The target is virginiamycin B lyase from Peribacillus, and the sequence shown may be a single domain of it.

Target sequence: MGIKIDEYELLDIDSGPYGITDGKDGALWFTQHKANQIGRMTVNGEATHFVVPTPNAGVLSIISTTQADVWFTENRANKIGKLTVTGEIIEYTLPSPNSAPFGITEGHDEDIWFTEMNGNRIGLNFTIR

Starting minibinder, 68 residues: MSEMRVIVVVEFDGDRVLLSVPADLSPETREAIFKDVLRRLGKNPKNYRVRYKGVDENGSEWYVAERI

Predicted starting complex, target first:
Amino acid sequence: MGIKIDEYELLDIDSGPYGITDGKDGALWFTQHKANQIGRMTVNGEATHFVVPTPNAGVLSIISTTQADVWFTENRANKIGKLTVTGEIIEYTLPSPNSAPFGITEGHDEDIWFTEMNGNRIGLNFTIR
Amino acid sequence: MSEMRVIVVVEFDGDRVLLSVPADLSPETREAIFKDVLRRLGKNPKNYRVRYKGVDENGSEWYVAERI
């Protein structure tokens, strides 16, 4: 029994894929750093992409939440982004400029925790009730 | 009536928790946020006193939560 590595080429040329995650919708989700897009690929090879509204945002890390939303960091734009199940991208600007958000994860109650690499801080995006 | 999402930035200093919140929140909303954040950090808000610390160069207000 051995480990086999297969390579699959993306349809977009020079998109610069970086982060990847297993989506709750059963597809693979990934950041396309150079193309400034969020990519989605089904197991059947169907591909879709979503343009990040802020140009040259520097998308890096990506996760899929229990609610099937997709969240990602915009390292250069100093934002975190949310791609909703309806395909809408909502962006949240970090309060400290040039914080270089990098890591991102889901916590309890739809909390989104992220690191601010340039500030030595932890950020939390959550719903006020 | 819609739910609002906010960003709070947390910095730890020993037993103290520094919290950065948006500057234009009502006192009631701000207090609710402090309690919510402390609970998320595994802390009981009743054991903490939160006091204003100041505003940074970006206009963000900072508070410090200290155990009482």
């Amino acid at each position: 029994m051995g480990i086999k590595i297969d390579e699959y080429e993306l349809l977009d040329i020079d998109s610069g894929p970086y982060g990847i995650t297993d989506g709750k919708d059963g597809a693979l989700w990934f950041t396309q750093h150079k193309a400034n897009q969020i990519g989605r690929m089904t197991v059947n090879g169907e591909a879709t992409h979503f343009v990040v509204p802020t140009p040259n945002a520097g998308v890096l890390s990506i996760i899929s939440t229990t609610q099937a939303d997709v969240w990602f960091t915009e390292n250069r734009a100093n934002k975190i982004g949310k791609l909703t199940v309806t395909g809408e991208i909502i962006e949240y600007t970090l309060p400290s400029p040039n914080s270089a958000p990098f890591g991102i994860t889901e916590g309890h109650d739809e909390d989104i925790w992220f690191t601010e690499m340039n500030g030595n801080r932890i950020g939390l995006n959550f719903t006020i009730r | 009536m819609s739910e609002m999402r906010v960003i709070v930035v947390v910095e730890f200093d020993g037993d103290r928790v520094l919290l950065s919140v948006p500057a234009d929140l009502s006192p009631e909303t701000r207090e609710a946020i402090f309690k919510d954040v402390l609970r998320r950090l595994g802390k009981n808000p009743k054991n903490y006193r939160v006091r204003y610390k100041g505003v940074d160069e970006n206009g963000s207000e900072w508070y410090v939560a200290e155990r009482i």

All structures and changes in binding described here come from prediction, not from experiment.

## Design 1: I7T and S60T

The binder receives I7T in strand 1 and S60T in strand 4, and the model finds it more likely to bind. I7 lay against target Y92, L94, P95, F114 and N125. The smaller threonine still touches P95 and F114, and it hydrogen bonds to N125. T60 forms a hydrogen bond to target S96, where serine only grazed P95. In binder helix 1, D36 replaces I33 against target F126.

The added polar contacts may explain the gain, but neither substitution can be credited alone. This design becomes the template, the best design so far, on which further substitutions are made.

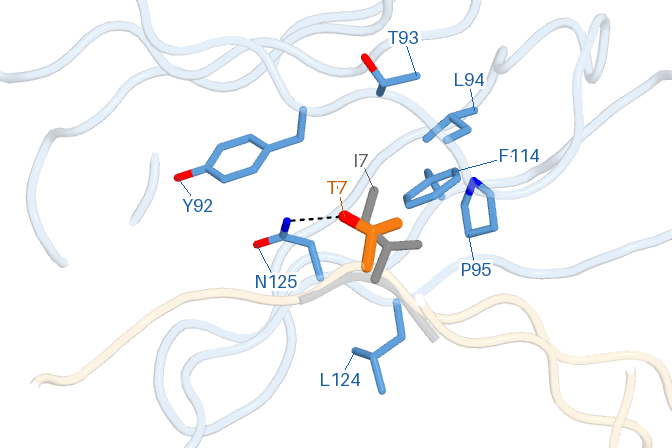
I7T near target Y92, P95, F114 and N125, with the old side chain in gray, the new one in orange and target residues in blue. These views use one predicted model apiece and draw its polar contacts as dashes; the discussion ignores those that don't recur across predictions.

## Design 2: N58H

N58H, in a binder loop, leaves the predicted chance of binding about the same. Histidine rests on target P97 just as asparagine did. The hydrogen bond from binder T60 to target S96 disappears at no evident cost, which suggests that it contributes little. The template keeps N58.

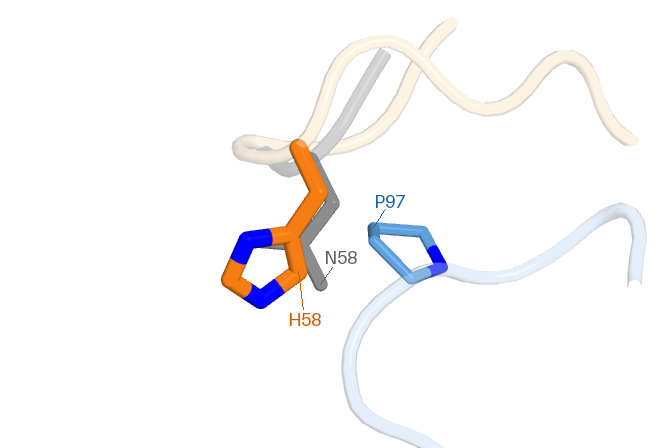
N58H beside target P97.

## Design 3: E11L

With E11L in strand 1, the binder is far less likely to bind, by the model. Glutamate formed a salt bridge with target R121, whereas leucine merely leans on it, and the bond from binder T60 to target S96 is also lost. The probable cost is trading a negative charge for a hydrophobic group next to a positive arginine. E11 stays.

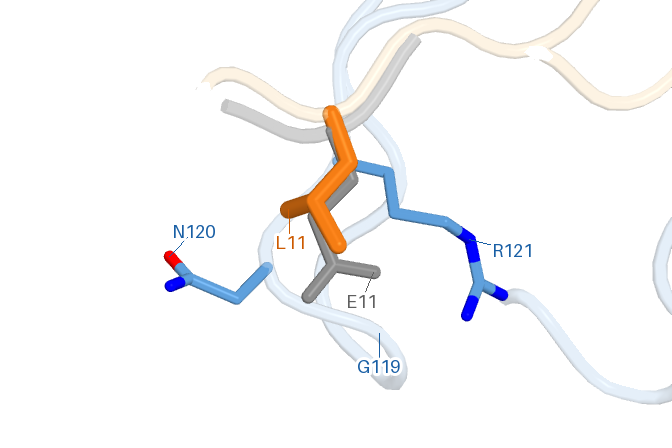
E11L with target G119, N120 and R121.

## Design 4: V8R and E11Y

Combining V8R and E11Y, both in strand 1, makes predicted binding much less likely. In the template, V8 pairs its backbone with target L124 and touches F126, while E11 bridges to target R121. The model cannot place the new binder reliably, so there are no new contacts to read. A long, charged residue beside a hydrophobic surface could be responsible, as could the missing acid. Neither substitution is kept.

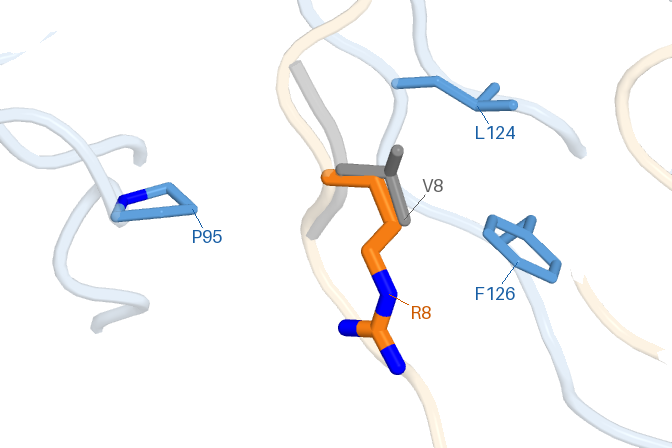
V8R near target P95, L124 and F126.

## Design 5: R5H

The strand 1 substitution R5H sharply lowers the modelled likelihood of binding. R5 stretches across target W71, Y92, N125, F126 and T127, and it hydrogen bonds to the backbone of E110 and N125 and to the side chains of N125 and T127. With histidine, no dependable arrangement of the complex emerges. A short, mostly neutral ring presumably cannot reproduce the network of a long arginine. The template retains R5.

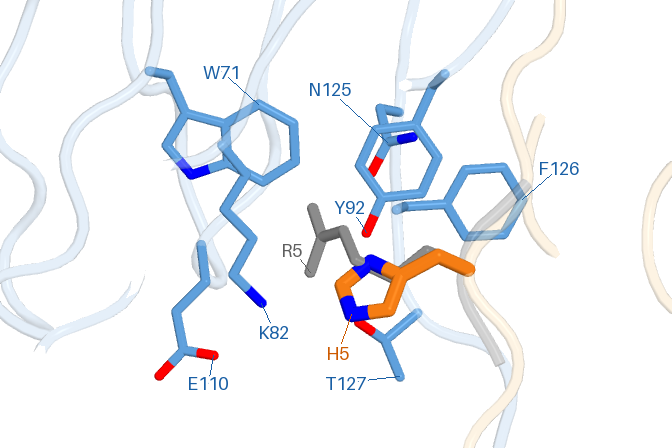
R5H among target W71, Y92, E110, N125 and T127.

## Design 6: T7N

T7N, also in strand 1, gives a design that the model rates far less likely to bind. Threonine combined contact with target P95 and F114 with a hydrogen bond to N125, and the new binder's position is uncertain. Asparagine can hydrogen bond too, but it lacks a methyl group and the beta branching that favors a strand. Shape therefore seems to matter here, and T7 remains.

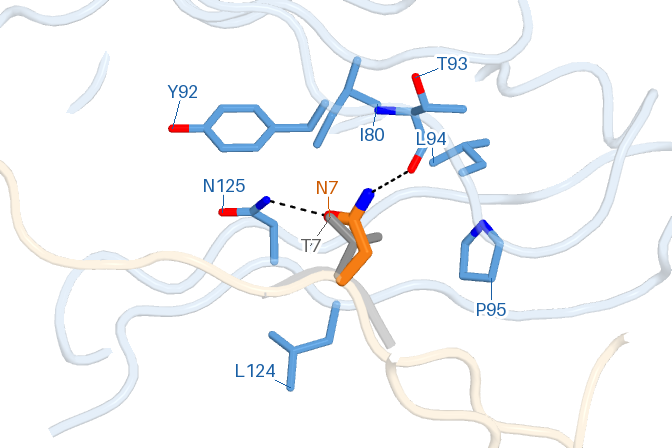
T7N with target Y92, L94, P95 and N125.

## Design 7: V8F

Binding is predicted to be much less likely after V8F in strand 1. Valine sat against target F126 with its backbone bonded to L124, but the phenylalanine variant has no well-defined placement. Since phenylalanine is also hydrophobic, a reasonable inference is that this position needs a compact side chain, which would fit V8R as well. The template is unchanged.

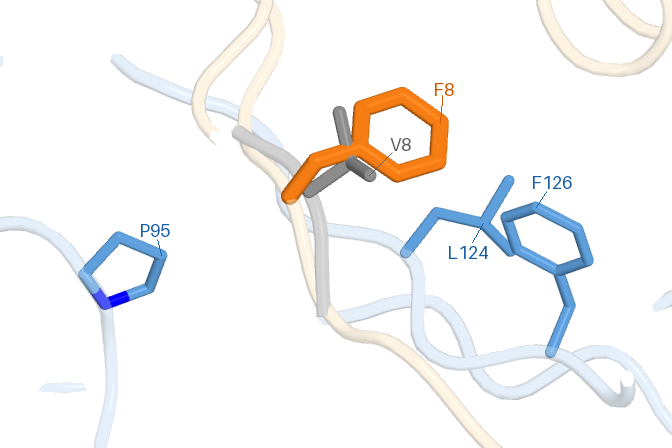
V8F beside target P95, L124 and F126.

## Design 8: R5Y and N58Q

This design pairs R5Y in strand 1 with the loop substitution N58Q and is far less likely to bind, by the model. Tyrosine covers much of arginine's surface and hydrogen bonds to target K82 and T127, but the bonds to E110 and N125 are gone. Q58 still touches target P97. Binder V6 also loses target F126, and binder T60 its bond to target S96, while binder I33 regains F126.

Because position 58 tolerated histidine, the broken arginine network is the likelier cause, although the pair does not isolate it. Both substitutions are dropped.

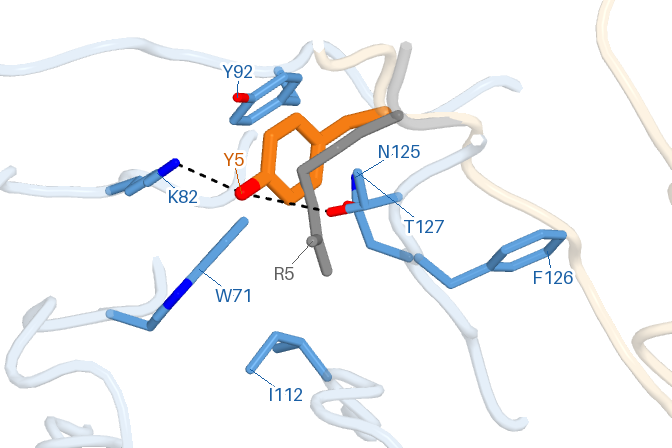
R5Y among target W71, K82, Y92, N125 and T127.

## Design 9: V9K

V9K in strand 1 causes a large fall in the computed chance of binding. Valine lay against target P95, E116 and R121. Lysine keeps these neighbors, reaches S96, hydrogen bonds to S99 and forms a salt bridge with E116. However, it also brings its positive charge close to target R121. That repulsion, with the cost of taking a charge out of water, may outweigh the added contacts. V9 stays.

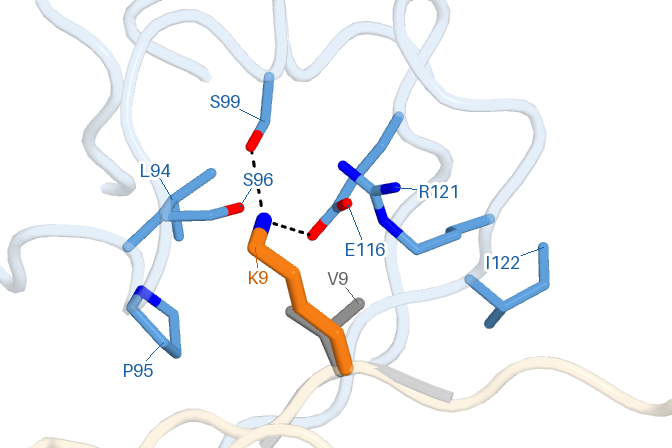
V9K with target P95, S96, S99, E116 and R121.

## Design 10: V6M and N58F

The model judges a binder carrying V6M in strand 1 and N58F in the loop less likely to bind. Methionine keeps valine's backbone bond to target F126 and its contact with F126 and I128, and F58 stays on target P97. Elsewhere, binder D36 leaves target F126, and binder T60 no longer bonds to target S96. These small shifts do not clearly explain the decline. The template stands.

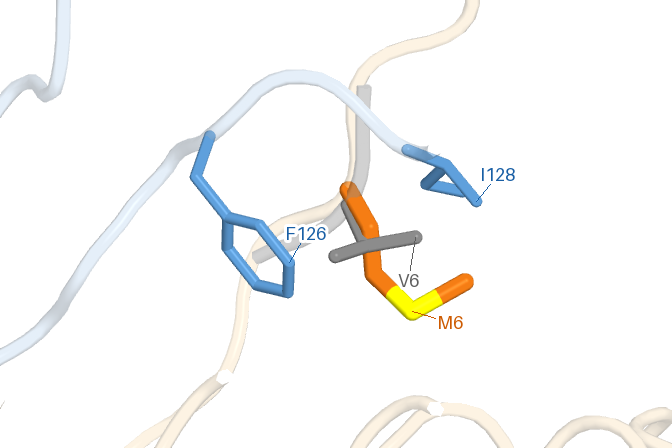
V6M next to target F126 and I128.

## Design 11: R5Y and S20V

R5Y returns, now with S20V in strand 2, and predicted binding becomes far less likely. Binder S20 only brushed target P95, whereas R5 held an extensive hydrogen bond network. The new complex is too uncertain to show what replaces them. Both designs containing R5Y fare badly, which points toward the loss of arginine without clearing S20V. Neither is carried forward.

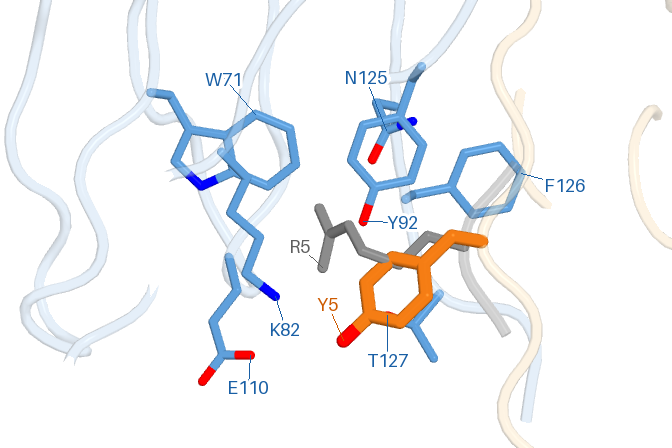
R5Y near target W71, Y92, E110, N125 and T127.

## Design 12: E11R and L41Q

E11R in strand 1 and L41Q in helix 1 together leave the binder much less likely to bind in the model. E11 paired with target R121, and L41 rested on target W113. No trustworthy placement is found after the change. Arginine might repel R121, and polar glutamine might suit the tryptophan ring poorly, but the effects cannot be separated. The template keeps E11 and L41.

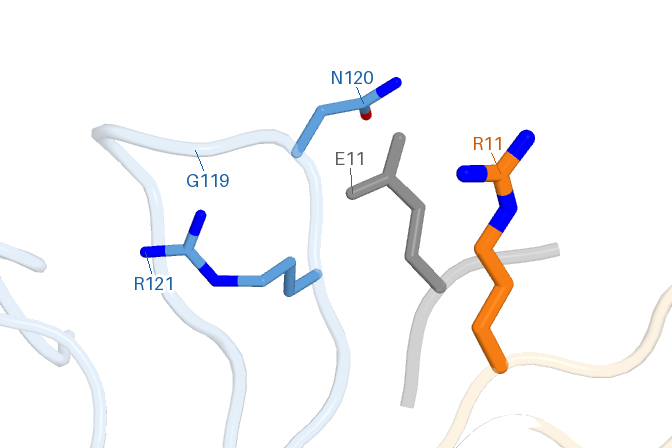
E11R with target G119, N120 and R121.

## Design 13: E3D

After E3D, in the binder's opening loop, the design is about as likely to bind as the template, by the model. Glutamate touched target T127 and formed a salt bridge with R129, while the shorter aspartate makes no consistent contact. This salt bridge at the rim of the interface thus appears dispensable. With nothing gained, E3 is retained.

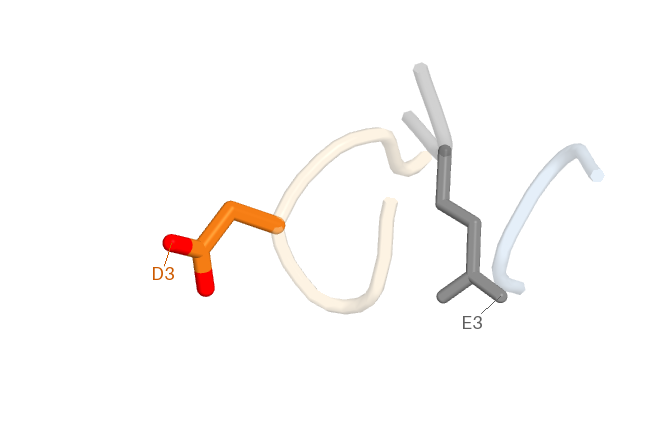
E3D, with the old binder laid onto the new pose and no target residue near enough to draw.

## Design 14: V10M

V10M in strand 1 raises the predicted likelihood of binding. Valine contributed only a backbone hydrogen bond to target I122. Methionine preserves that bond and extends its side chain onto target W113 and I122. Binder F12 also comes to touch I122, while binder T60 loses its bond to target S96. The longer, flexible side chain probably covers hydrophobic surface that valine could not reach. This design is the new template.

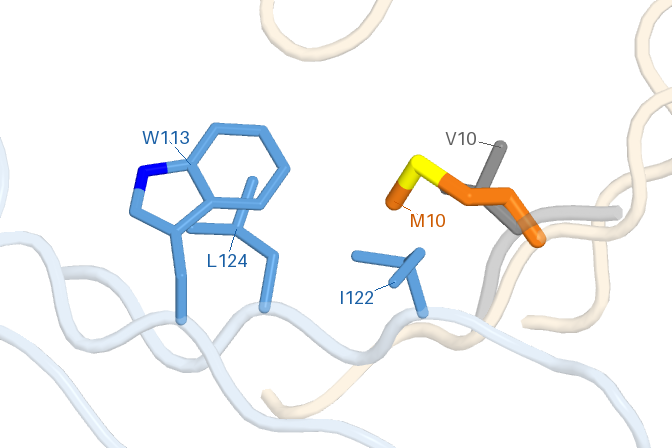
V10M beside target W113, I122 and L124.

## Design 15: M4R and V6P

With M4R and V6P, both in strand 1, the model considers binding far less likely. R4 keeps the backbone bond to target I128 but loses methionine's side chain contact with it. P6 still touches target F126 and I128 and retains a backbone bond to F126. Binder E3 and R40 lose contact with target T127 and W113, respectively.

Proline has no backbone NH and tends to distort strands, and arginine is a poor partner for isoleucine, so either could contribute. Both are discarded.

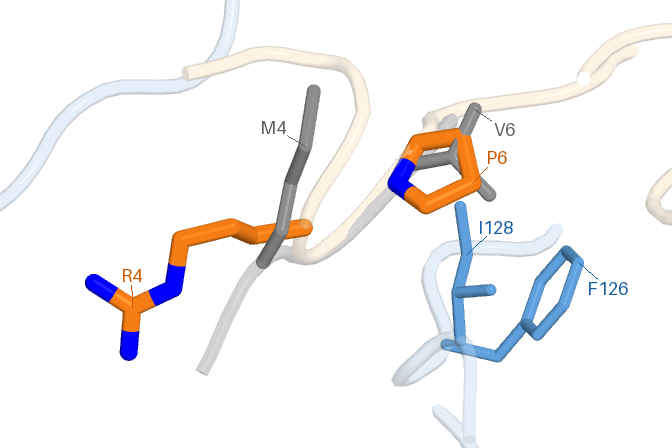
V6P and M4R with target F126 and I128.

## Design 16: E3T and T7W

Introducing E3T in the loop and T7W in strand 1 greatly reduces the modelled chance of binding. In the current template, E3 touches target T127 and lies near the like charge of E110, while T7 touches target F114 and hydrogen bonds to N125. The variant cannot be positioned with any certainty. As position 3 tolerated aspartate, suspicion falls mainly on tryptophan, which may be too bulky for threonine's place. The template is kept.

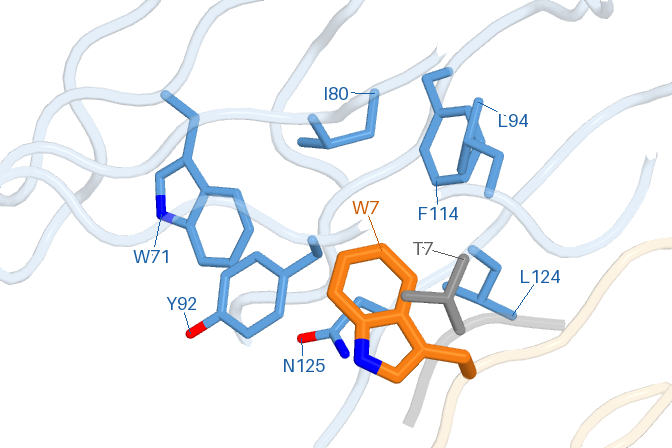
T7W among target W71, Y92, L94, F114 and N125.

## Design 17: E11D and D36E

E11D in strand 1 and D36E in helix 1 yield a design that is more likely to bind, by the model. D11 touches target R121 without glutamate's salt bridge, so a nearby negative charge may be enough. The longer E36 reaches target I128 as well as F126. Binder V9 and T60 gain contact with target S96, and binder M10 with target L124. Meanwhile, binder F12, R40 and N58 lose target I122, W113 and P97, respectively.

Both substitutions conserve charge, so an adjusted fit plausibly explains the gain, though their shares are unknown. Both are kept.

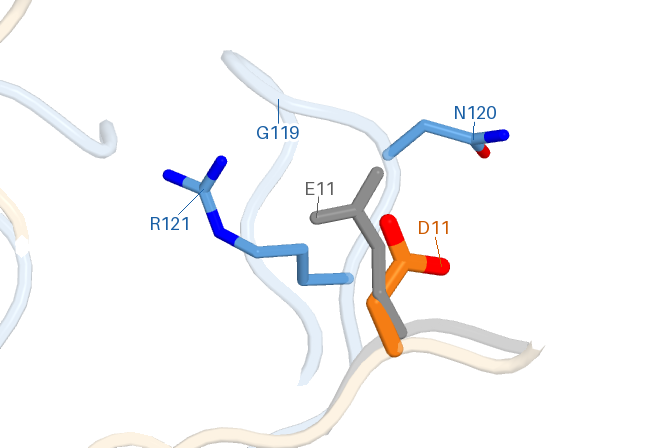
E11D with target G119, N120 and R121.

## What this target wants from a binder

Design 17 is the best overall. It carries I7T, V10M, E11D, D36E and S60T, and the model finds it far more likely to bind than the starting binder, with a confidently predicted interface.

Final sequence: MSEMRVTVVMDFDGDRVLLSVPADLSPETREAIFKEVLRRLGKNPKNYRVRYKGVDENGTEWYVAERI

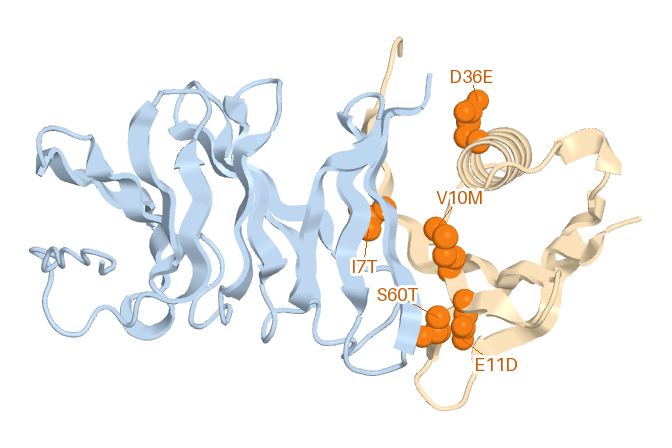
The whole final complex, with the target in pale blue, the binder in pale orange and the side chains that differ from the start as orange spheres.

The predictions favor a binder that pairs a strand with the target's own. Binder positions 4, 6, 8 and 10 make backbone hydrogen bonds to target I128, F126, L124 and I122, and their side chains cover hydrophobic surface. Methionine suits position 4, compact valines suit 6 and 8, and methionine at 10 reaches target W113. Helix 1 adds cover over target F126 and I128 through residues including I33, E36 and V37, while its R40 forms a salt bridge with target D111.

On the other face of the strand, the model prefers arginine at 5 for its hydrogen bonds to target E110, N125 and T127. It favors a small, beta-branched threonine at 7, an uncharged valine at 9, and an acidic residue at 11 beside target R121. Loop positions 3 and 58 seem more forgiving, on limited evidence.

The changes to avoid, by these predictions, are replacing R5, putting asparagine or a large ring at 7, adding bulk at 8, placing a positive charge at 9 and removing the acid at 11. Arginine at 4 with proline at 6 is also disfavored. Extra contacts appear useful only when they respect the strand's shape and the target's nearby charges.